Side-chain replacements in a minibinder modelled against a Brevundimonas nuclear transport factor 2 family protein

The surface covered by the binder consisted mainly of the target's β-strands, where exposed leucine, valine and alanine side chains lay among threonines and glutamines, together with neighbouring loops and a helical edge. The target was a nuclear transport factor 2 family protein from Brevundimonas, possibly a single domain of it, and the binder was an 89-residue miniprotein.

Target sequence: MIAAALISALTVCEPGAVARTAAEAVDAFMAAYNARDLAAAEAVISPGARIGLGAGLQMTGADLIGNYRTHIFLTEPAYVMRPLQQLAVGDTVAQTEAFTGGPQGTFTGLTVYRVKDGCIVEMSVNT

Starting binder sequence: MIIELLSEFFEVLEEYAERGPRKKDVDYLKKKLDDFDGDKPDKIEEIKENLDKLENDDDEDDLEDDVLTILELLIEIVAPNPPPPFFFD

All structures and outcomes were computed, so each verdict reflects a predicted interface and not a laboratory measurement.

In the starting model, the binder's first helix lay across the target strands, with Ile3, Leu6, Ser7, Phe10 and Leu13 facing them. Its fourth helix contributed Glu64, Val67, Leu71 and Ile75, while its C-terminal loop reached the target through Pro84, Phe86 and Phe88. Each step applied one or more binder replacements to the best design so far and was judged against that design.

The first step, F10M, was predicted to impair binding. In the first helix, the binder's Phe10 had rested on target residues Gln85, Gln86, Leu87, Ala94, Gln95, Thr96 and Leu110, whereas the methionine variant could not be placed reliably. Methionine is hydrophobic, but its flexible, unbranched chain may have fitted this patch less well. Phe10 was retained.

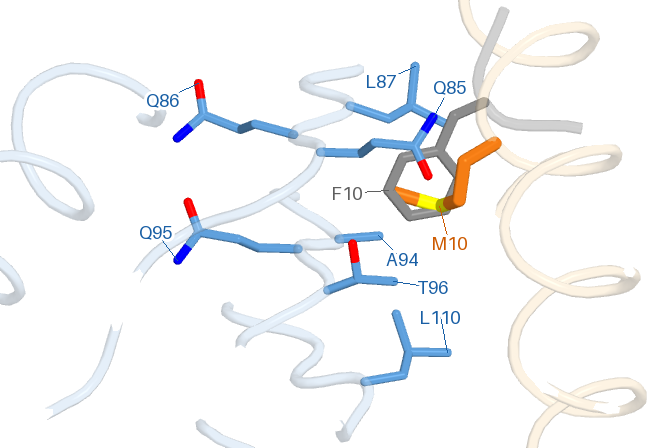
F10M beside target Gln85, Leu87, Ala94, Thr96 and Leu110, with the old side chain in gray, the new one in orange and target residues in blue. Throughout, dashed lines are the polar contacts of just the one model drawn; only those that persist from model to model count as bonds in the text.

L71M+P83F was also predicted to diminish binding and was not kept. Binder Leu71, in the fourth helix, had packed against target Ala94, and Pro83, in the terminal loop, had only grazed target Leu53, Gly54 and Thr127. No dependable pose emerged for the variant. Either a more flexible side chain at 71 or the loss of proline's backbone restraint could have been responsible.

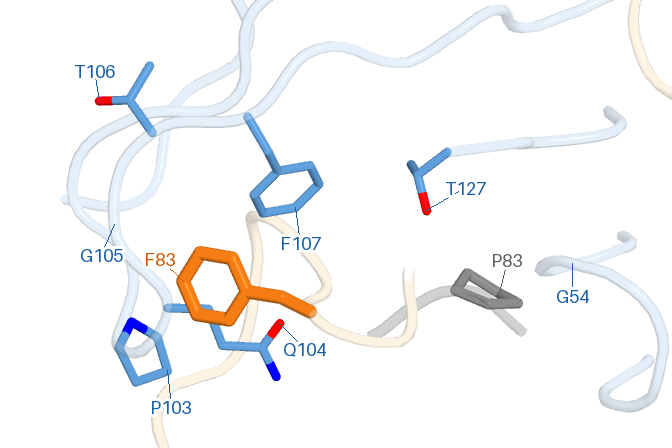
P83F near target Gly54, Gln104, Phe107 and Thr127, with the variant laid onto the earlier design's pose.

In step 3, F88N was predicted to be tolerated. The binder's Phe88, near the end of the loop, had lain against target Leu53, Leu57, Met59 and Asn67, while the small, polar asparagine found no lasting partner. Losing this largely hydrophobic contact at no evident cost suggested that the interface depended little on it. The starting design remained the best so far.

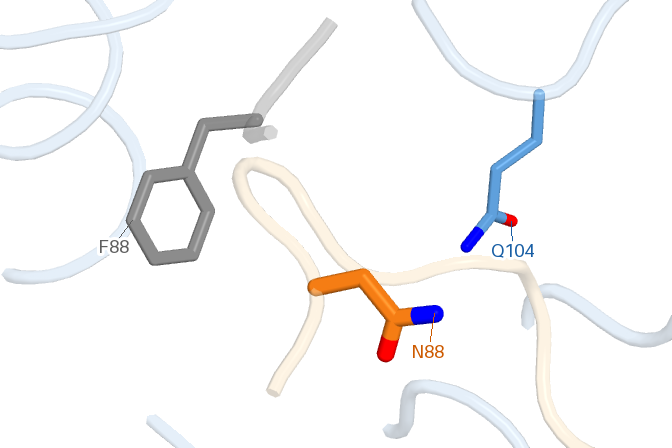
F88N with target Gln104, the old binder laid onto the new pose.

E60Q, which removed a negative charge from the fourth helix, was predicted to leave binding about the same and was not adopted. Neither side chain engaged the target consistently. Elsewhere, binder Leu71 gained contact with target Leu87 and binder Phe10 lost contact with target Leu110, without net consequence.

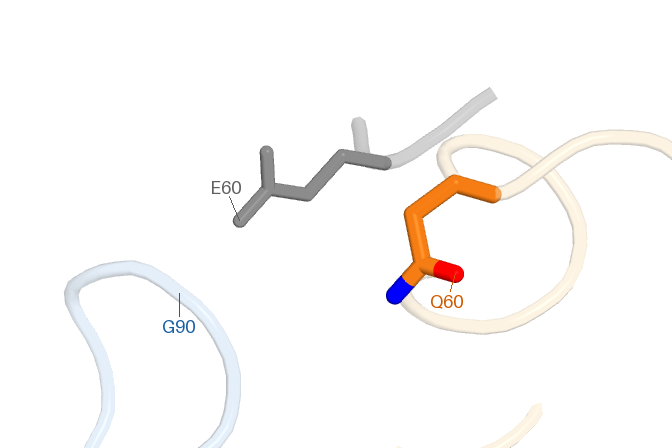
E60Q near target Gly90.

Step 5, F10H, was predicted to be severely damaging and was discarded. The binder's phenyl ring had covered the strand patch around target Leu87 and Ala94, and with histidine no confident complex was obtained. Histidine keeps a flat ring but adds nitrogens that need hydrogen-bond partners, so burying it against these nonpolar side chains was probably costly.

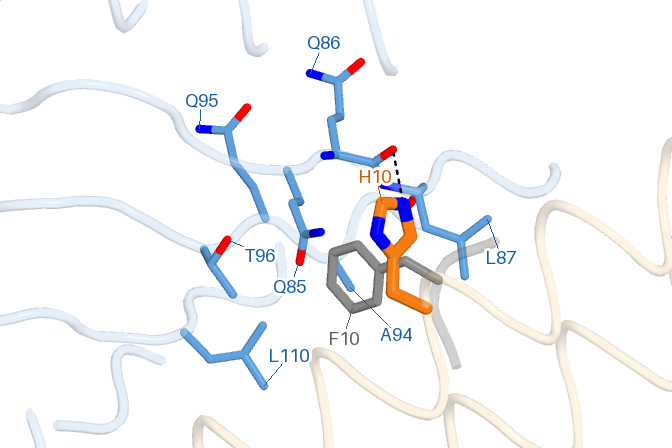
F10H with target Gln85, Leu87, Ala94, Thr96 and Leu110.

The pair L63F+E64S, in the fourth helix, was predicted to be harmful. Binder Leu63 had made no persistent contact, and the new phenylalanine reached target Val89. However, binder Glu64 had already packed against that valine, and the shorter serine only brushed Val89 and Gly90. The ring may have been a poor substitute for the glutamate's packing, although the two effects could not be separated. Neither replacement was carried forward.

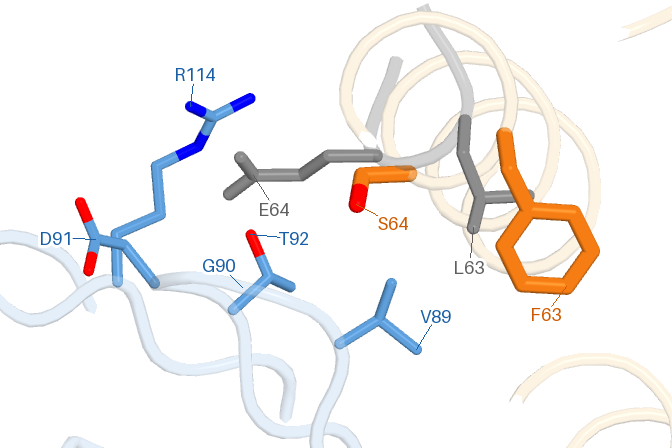
L63F+E64S near target Val89, Gly90, Asp91, Thr92 and Arg114.

In step 7, L13P was predicted to impair binding severely and was set aside. The binder's Leu13 had leaned on target Leu87, and the proline variant had no trustworthy pose. Proline cannot donate a backbone hydrogen bond, so it probably distorted the first helix as well as removing a hydrophobic contact.

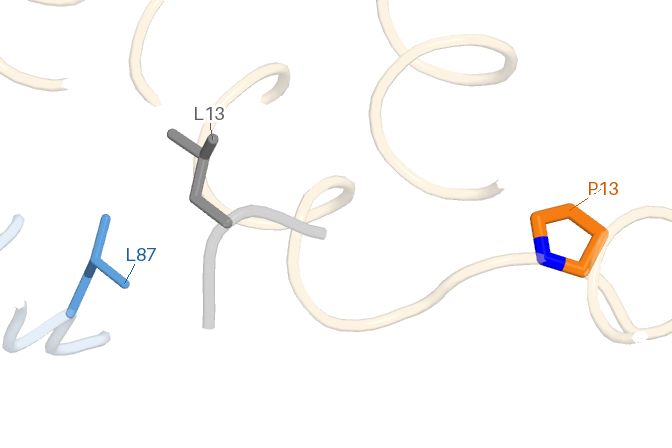
L13P beside target Leu87, with the variant laid onto the earlier design's pose.

P85K was predicted to be harmless, though it offered no gain and was not kept. In the binder's loop, Pro85 had only skimmed target Gln104, and lysine made no regular contact. Binder Phe10 again lost target Leu110. A flexible, charged residue seemed acceptable at this peripheral position.

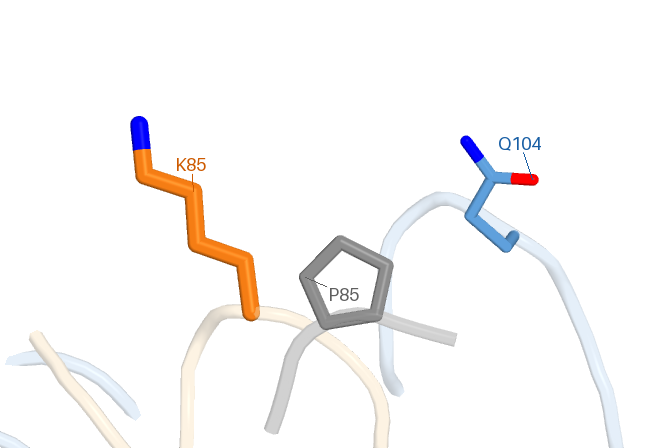
P85K near target Gln104.

Step 9, S7T+D89L, was predicted to be neutral. In the binder's first helix, Thr7 preserved the hydrogen bond from Ser7 to target Gln85 and added packing against it. At the C-terminus, Leu89 met target His71, where the aspartate had lacked a stable partner. Binder Ala79 also gained target Asn126 and Thr127, while Phe10 lost target Leu110. The added contacts brought no overall advantage, and the pair was dropped.

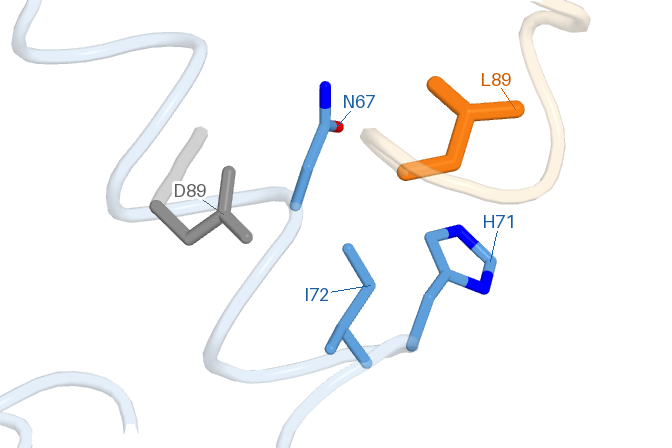
D89L with target Asn67, His71 and Ile72, the old binder laid onto the new pose.

A79N was predicted to make little difference and was not retained. Both alanine and asparagine at this binder loop position made only glancing contact with target Thr127, so the amide apparently found no useful partner. Binder Leu68 and Leu71 picked up target Val89 and Leu87, respectively, without changing the outcome.

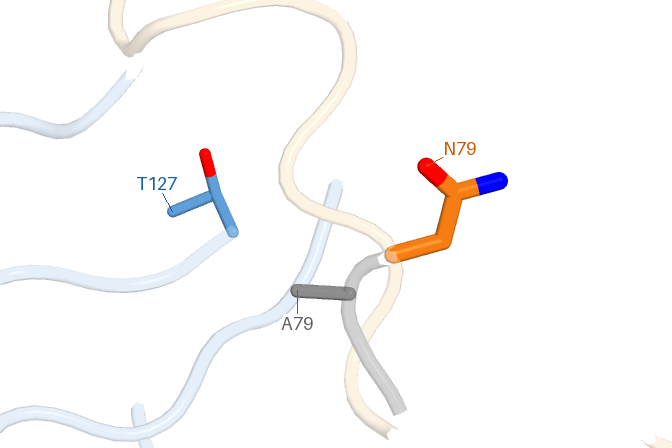
A79N beside target Thr127.

In step 11, E14A was predicted to be tolerated. The binder's Glu14, in the first helix, had been at the fringe of target Leu87, as was the alanine. The carboxylate therefore seemed to contribute little in this design, but removing it gave no benefit, and Glu14 stayed.

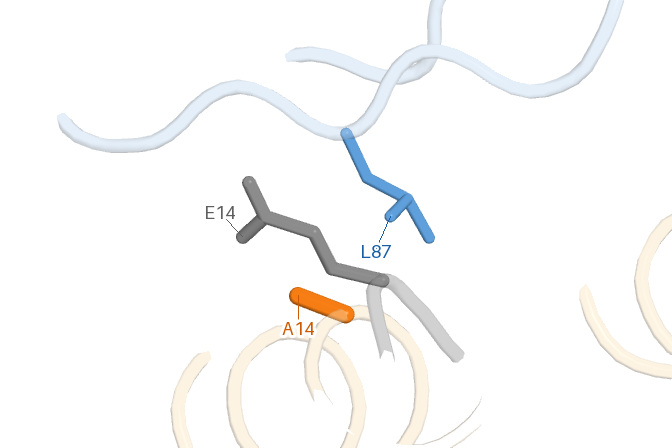
E14A beside target Leu87.

D89N was predicted to leave binding essentially unchanged and was not adopted. Unlike the aspartate, the binder's terminal asparagine lightly touched target Asn67 and His71, while binder Phe10 lost target Leu110. Together with step 9, this suggested little preference among charged, polar and hydrophobic residues at the chain end.

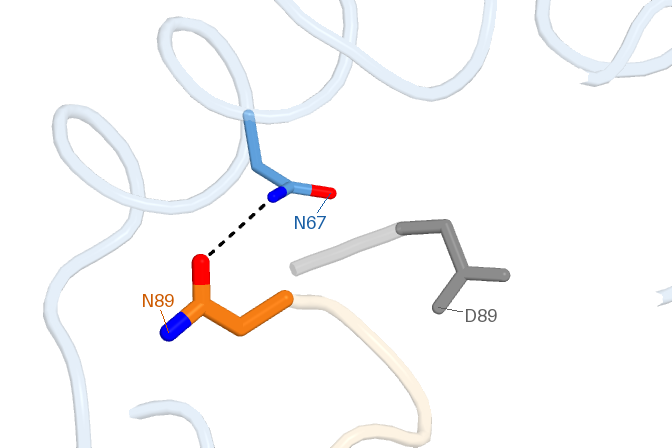
D89N near target Asn67, the old binder laid onto the new pose.

Step 13, F10L, was predicted to improve binding and gave the new best design so far. Binder Leu10 kept the phenylalanine's contacts with target Gln85, Leu87, Ala94 and Gln95, but gave up Gln86, Thr96 and Leu110. Nearby, binder Ile3 gained target Thr96 and Gly109, Ser7 moved its hydrogen bond from target Gln85 to Thr96, and Leu6 lost Thr96. A smaller side chain may have let the helix settle more favorably on the strands. Given the methionine and histidine results, reduced size alone was insufficient, and leucine's compact, branched, nonpolar shape probably mattered.

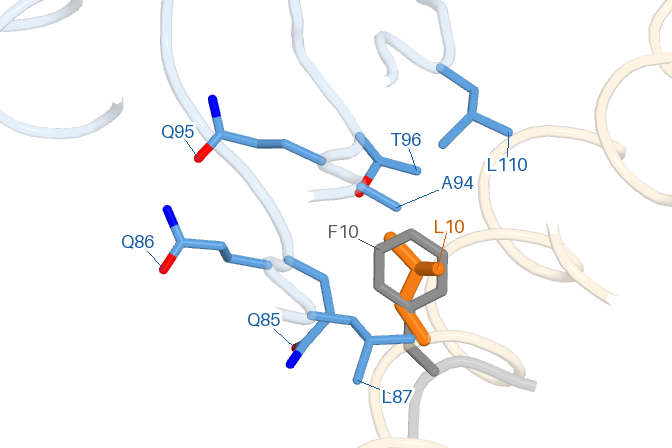
F10L with target Gln85, Leu87, Ala94, Gln95, Thr96 and Leu110.

E14Q+L71I was predicted to boost binding further, and both replacements were carried forward. Binder Glu14 had by then come to pack against target Leu87, and glutamine kept that contact while adding a hydrogen bond to the backbone of target Ala88. Binder Ile71, like the leucine before it, sat on target Leu87 and Ala94, and Leu10 gained target Thr96. The amide's ability to donate a hydrogen bond or the different branching of isoleucine could have helped, but neither replacement was tested alone.

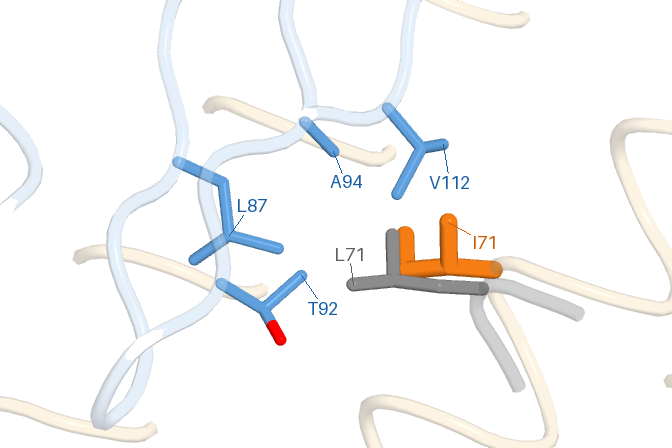
L71I with target Leu87, Thr92, Ala94 and Val112.

In step 15, A79Q was predicted to be harmless and was not kept. Despite its length, the glutamine in the binder's loop came no more than marginally into contact with target Thr127, like alanine and asparagine before it. A new contact between binder Phe86 and target Ile72 brought no evident benefit.

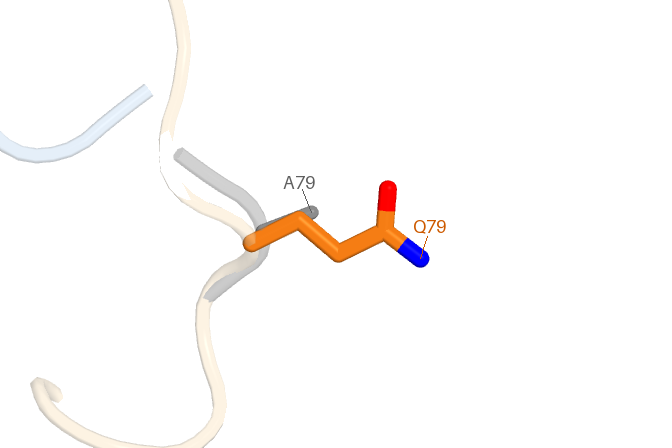
A79Q, with no target residue close enough to be drawn.

I75V, in the fourth helix, was predicted to be tolerated. Binder Ile75 had packed against target Val112 and Asn126, whereas the shorter valine met target Leu110. Binder Ile71 took up Val112 and binder Val67 contacted target Val89, so neighbouring residues may have compensated for the missing methyl group. Ile75 was retained.

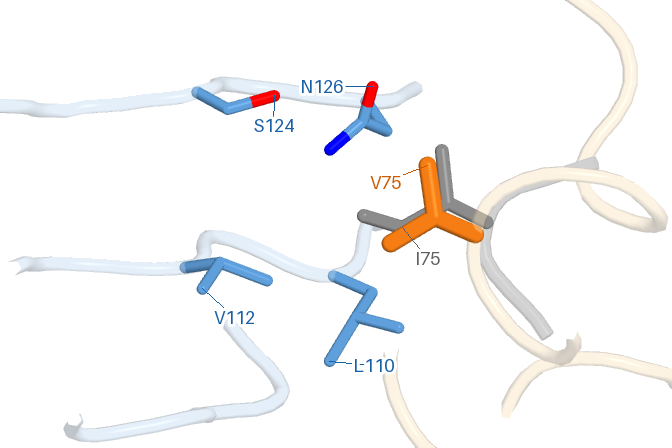
I75V with target Leu110, Val112, Ser124 and Asn126.

Step 17, I3L+P85K, was predicted to diminish binding and was not adopted. Near the start of the first helix, binder Ile3 had fitted against target Leu84, Thr96, Thr108 and Gly109, and leucine kept all but Gly109. In the loop, binder Pro85 had been packing on target Gln104, while lysine only grazed target Tyr79. The earlier tolerance of P85K pointed toward position 3, although that result came from a different background.

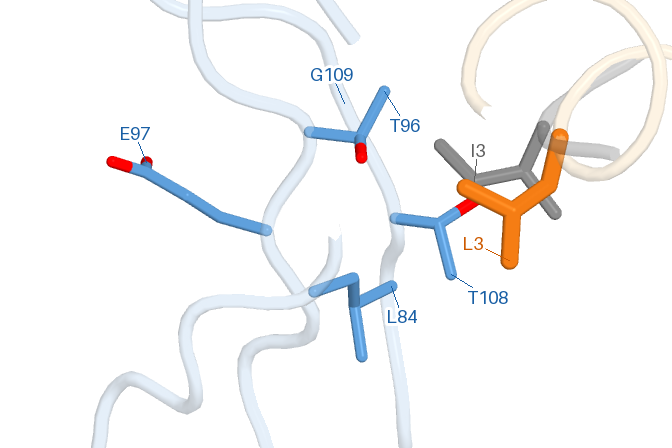
I3L with target Leu84, Thr96, Glu97, Thr108 and Gly109.

I3L alone was likewise predicted to be damaging, showing that it sufficed for a loss. Binder Leu3 again missed target Gly109, and Leu10 lost target Thr96. Gains in the binder's loop did not compensate: Phe86 met target Ile72, Phe88 met Leu57, and the Phe87 backbone hydrogen-bonded to Asn67. Isoleucine branches closer to the backbone than leucine and probably suited the shallow surface by the glycine better. Ile3 stayed.

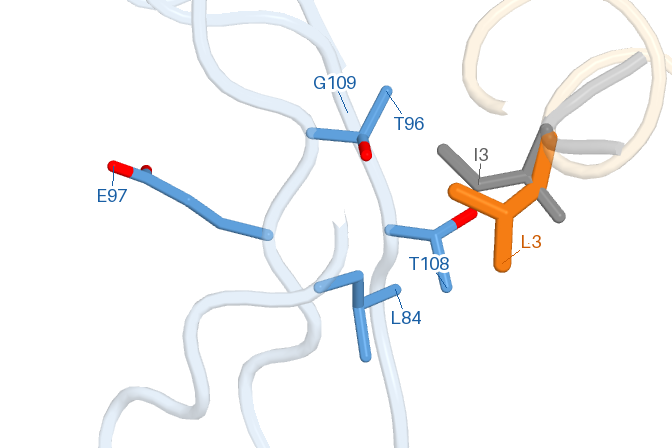
I3L as a single replacement, with target Leu84, Thr96, Glu97, Thr108 and Gly109.

In step 19, A17L was predicted to be advantageous and was carried forward. Ala17, in the binder's first helix, had made no sustained contact, while leucine just reached target Leu87 and Val89. Binder Phe87 gained target Val125, and Leu10 lost target Thr96. The leucine may have extended the hydrophobic face of the helix, but such light contacts did not fully explain the gain.

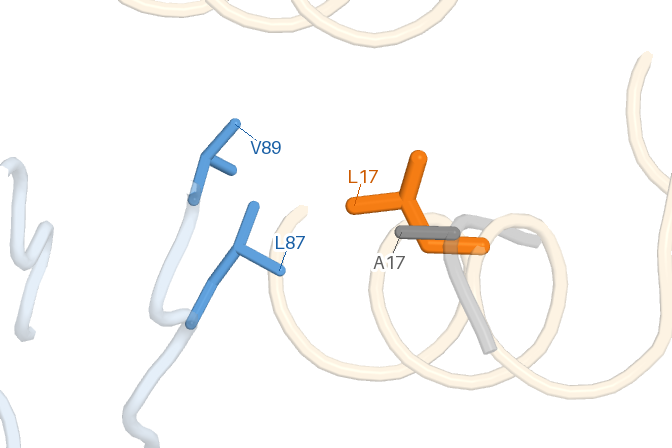
A17L with target Leu87 and Val89.

The best design overall carried F10L+E14Q+A17L+L71I. It had a confidently modelled interface and was predicted to bind far better than the starting design.

Final binder sequence: MIIELLSEFLEVLQEYLERGPRKKDVDYLKKKLDDFDGDKPDKIEEIKENLDKLENDDDEDDLEDDVLTIIELLIEIVAPNPPPPFFFD

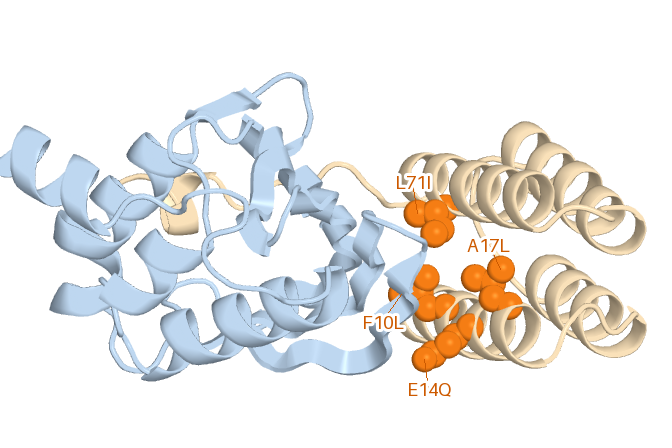
The final complex, with the target in pale blue, the binder in pale orange and side chains that differ from the start as orange spheres.

Overall, the predictions favored compact, branched hydrophobic side chains against the target's strands. Target Leu87 was central, contacted in the final model by binder Leu10, Leu13, Gln14 and Ile71. Leucine was the preferred residue at binder positions 10 and 17, and isoleucine was preferred to leucine at position 3, against target Leu84, Thr96, Thr108 and Gly109. Gln14 and Ile71 were favored as a pair, although the hydrogen bond to target Ala88 was not seen in the final model. Binder Ser7 supplied a hydrogen bond to target Thr96, Glu64 and Leu68 covered target Val89, and position 75 accepted isoleucine or valine.

The binder's terminal loop also touched the target, with Phe87 on Leu53, Leu64 and Val125, but replacements at binder positions 79, 88 and 89 had little predicted effect, and additional contacts there were no guide to improvement. The predictions argued against histidine or methionine at position 10, proline at 13 within the first helix and leucine at 3, as well as the combinations L71M+P83F and L63F+E64S.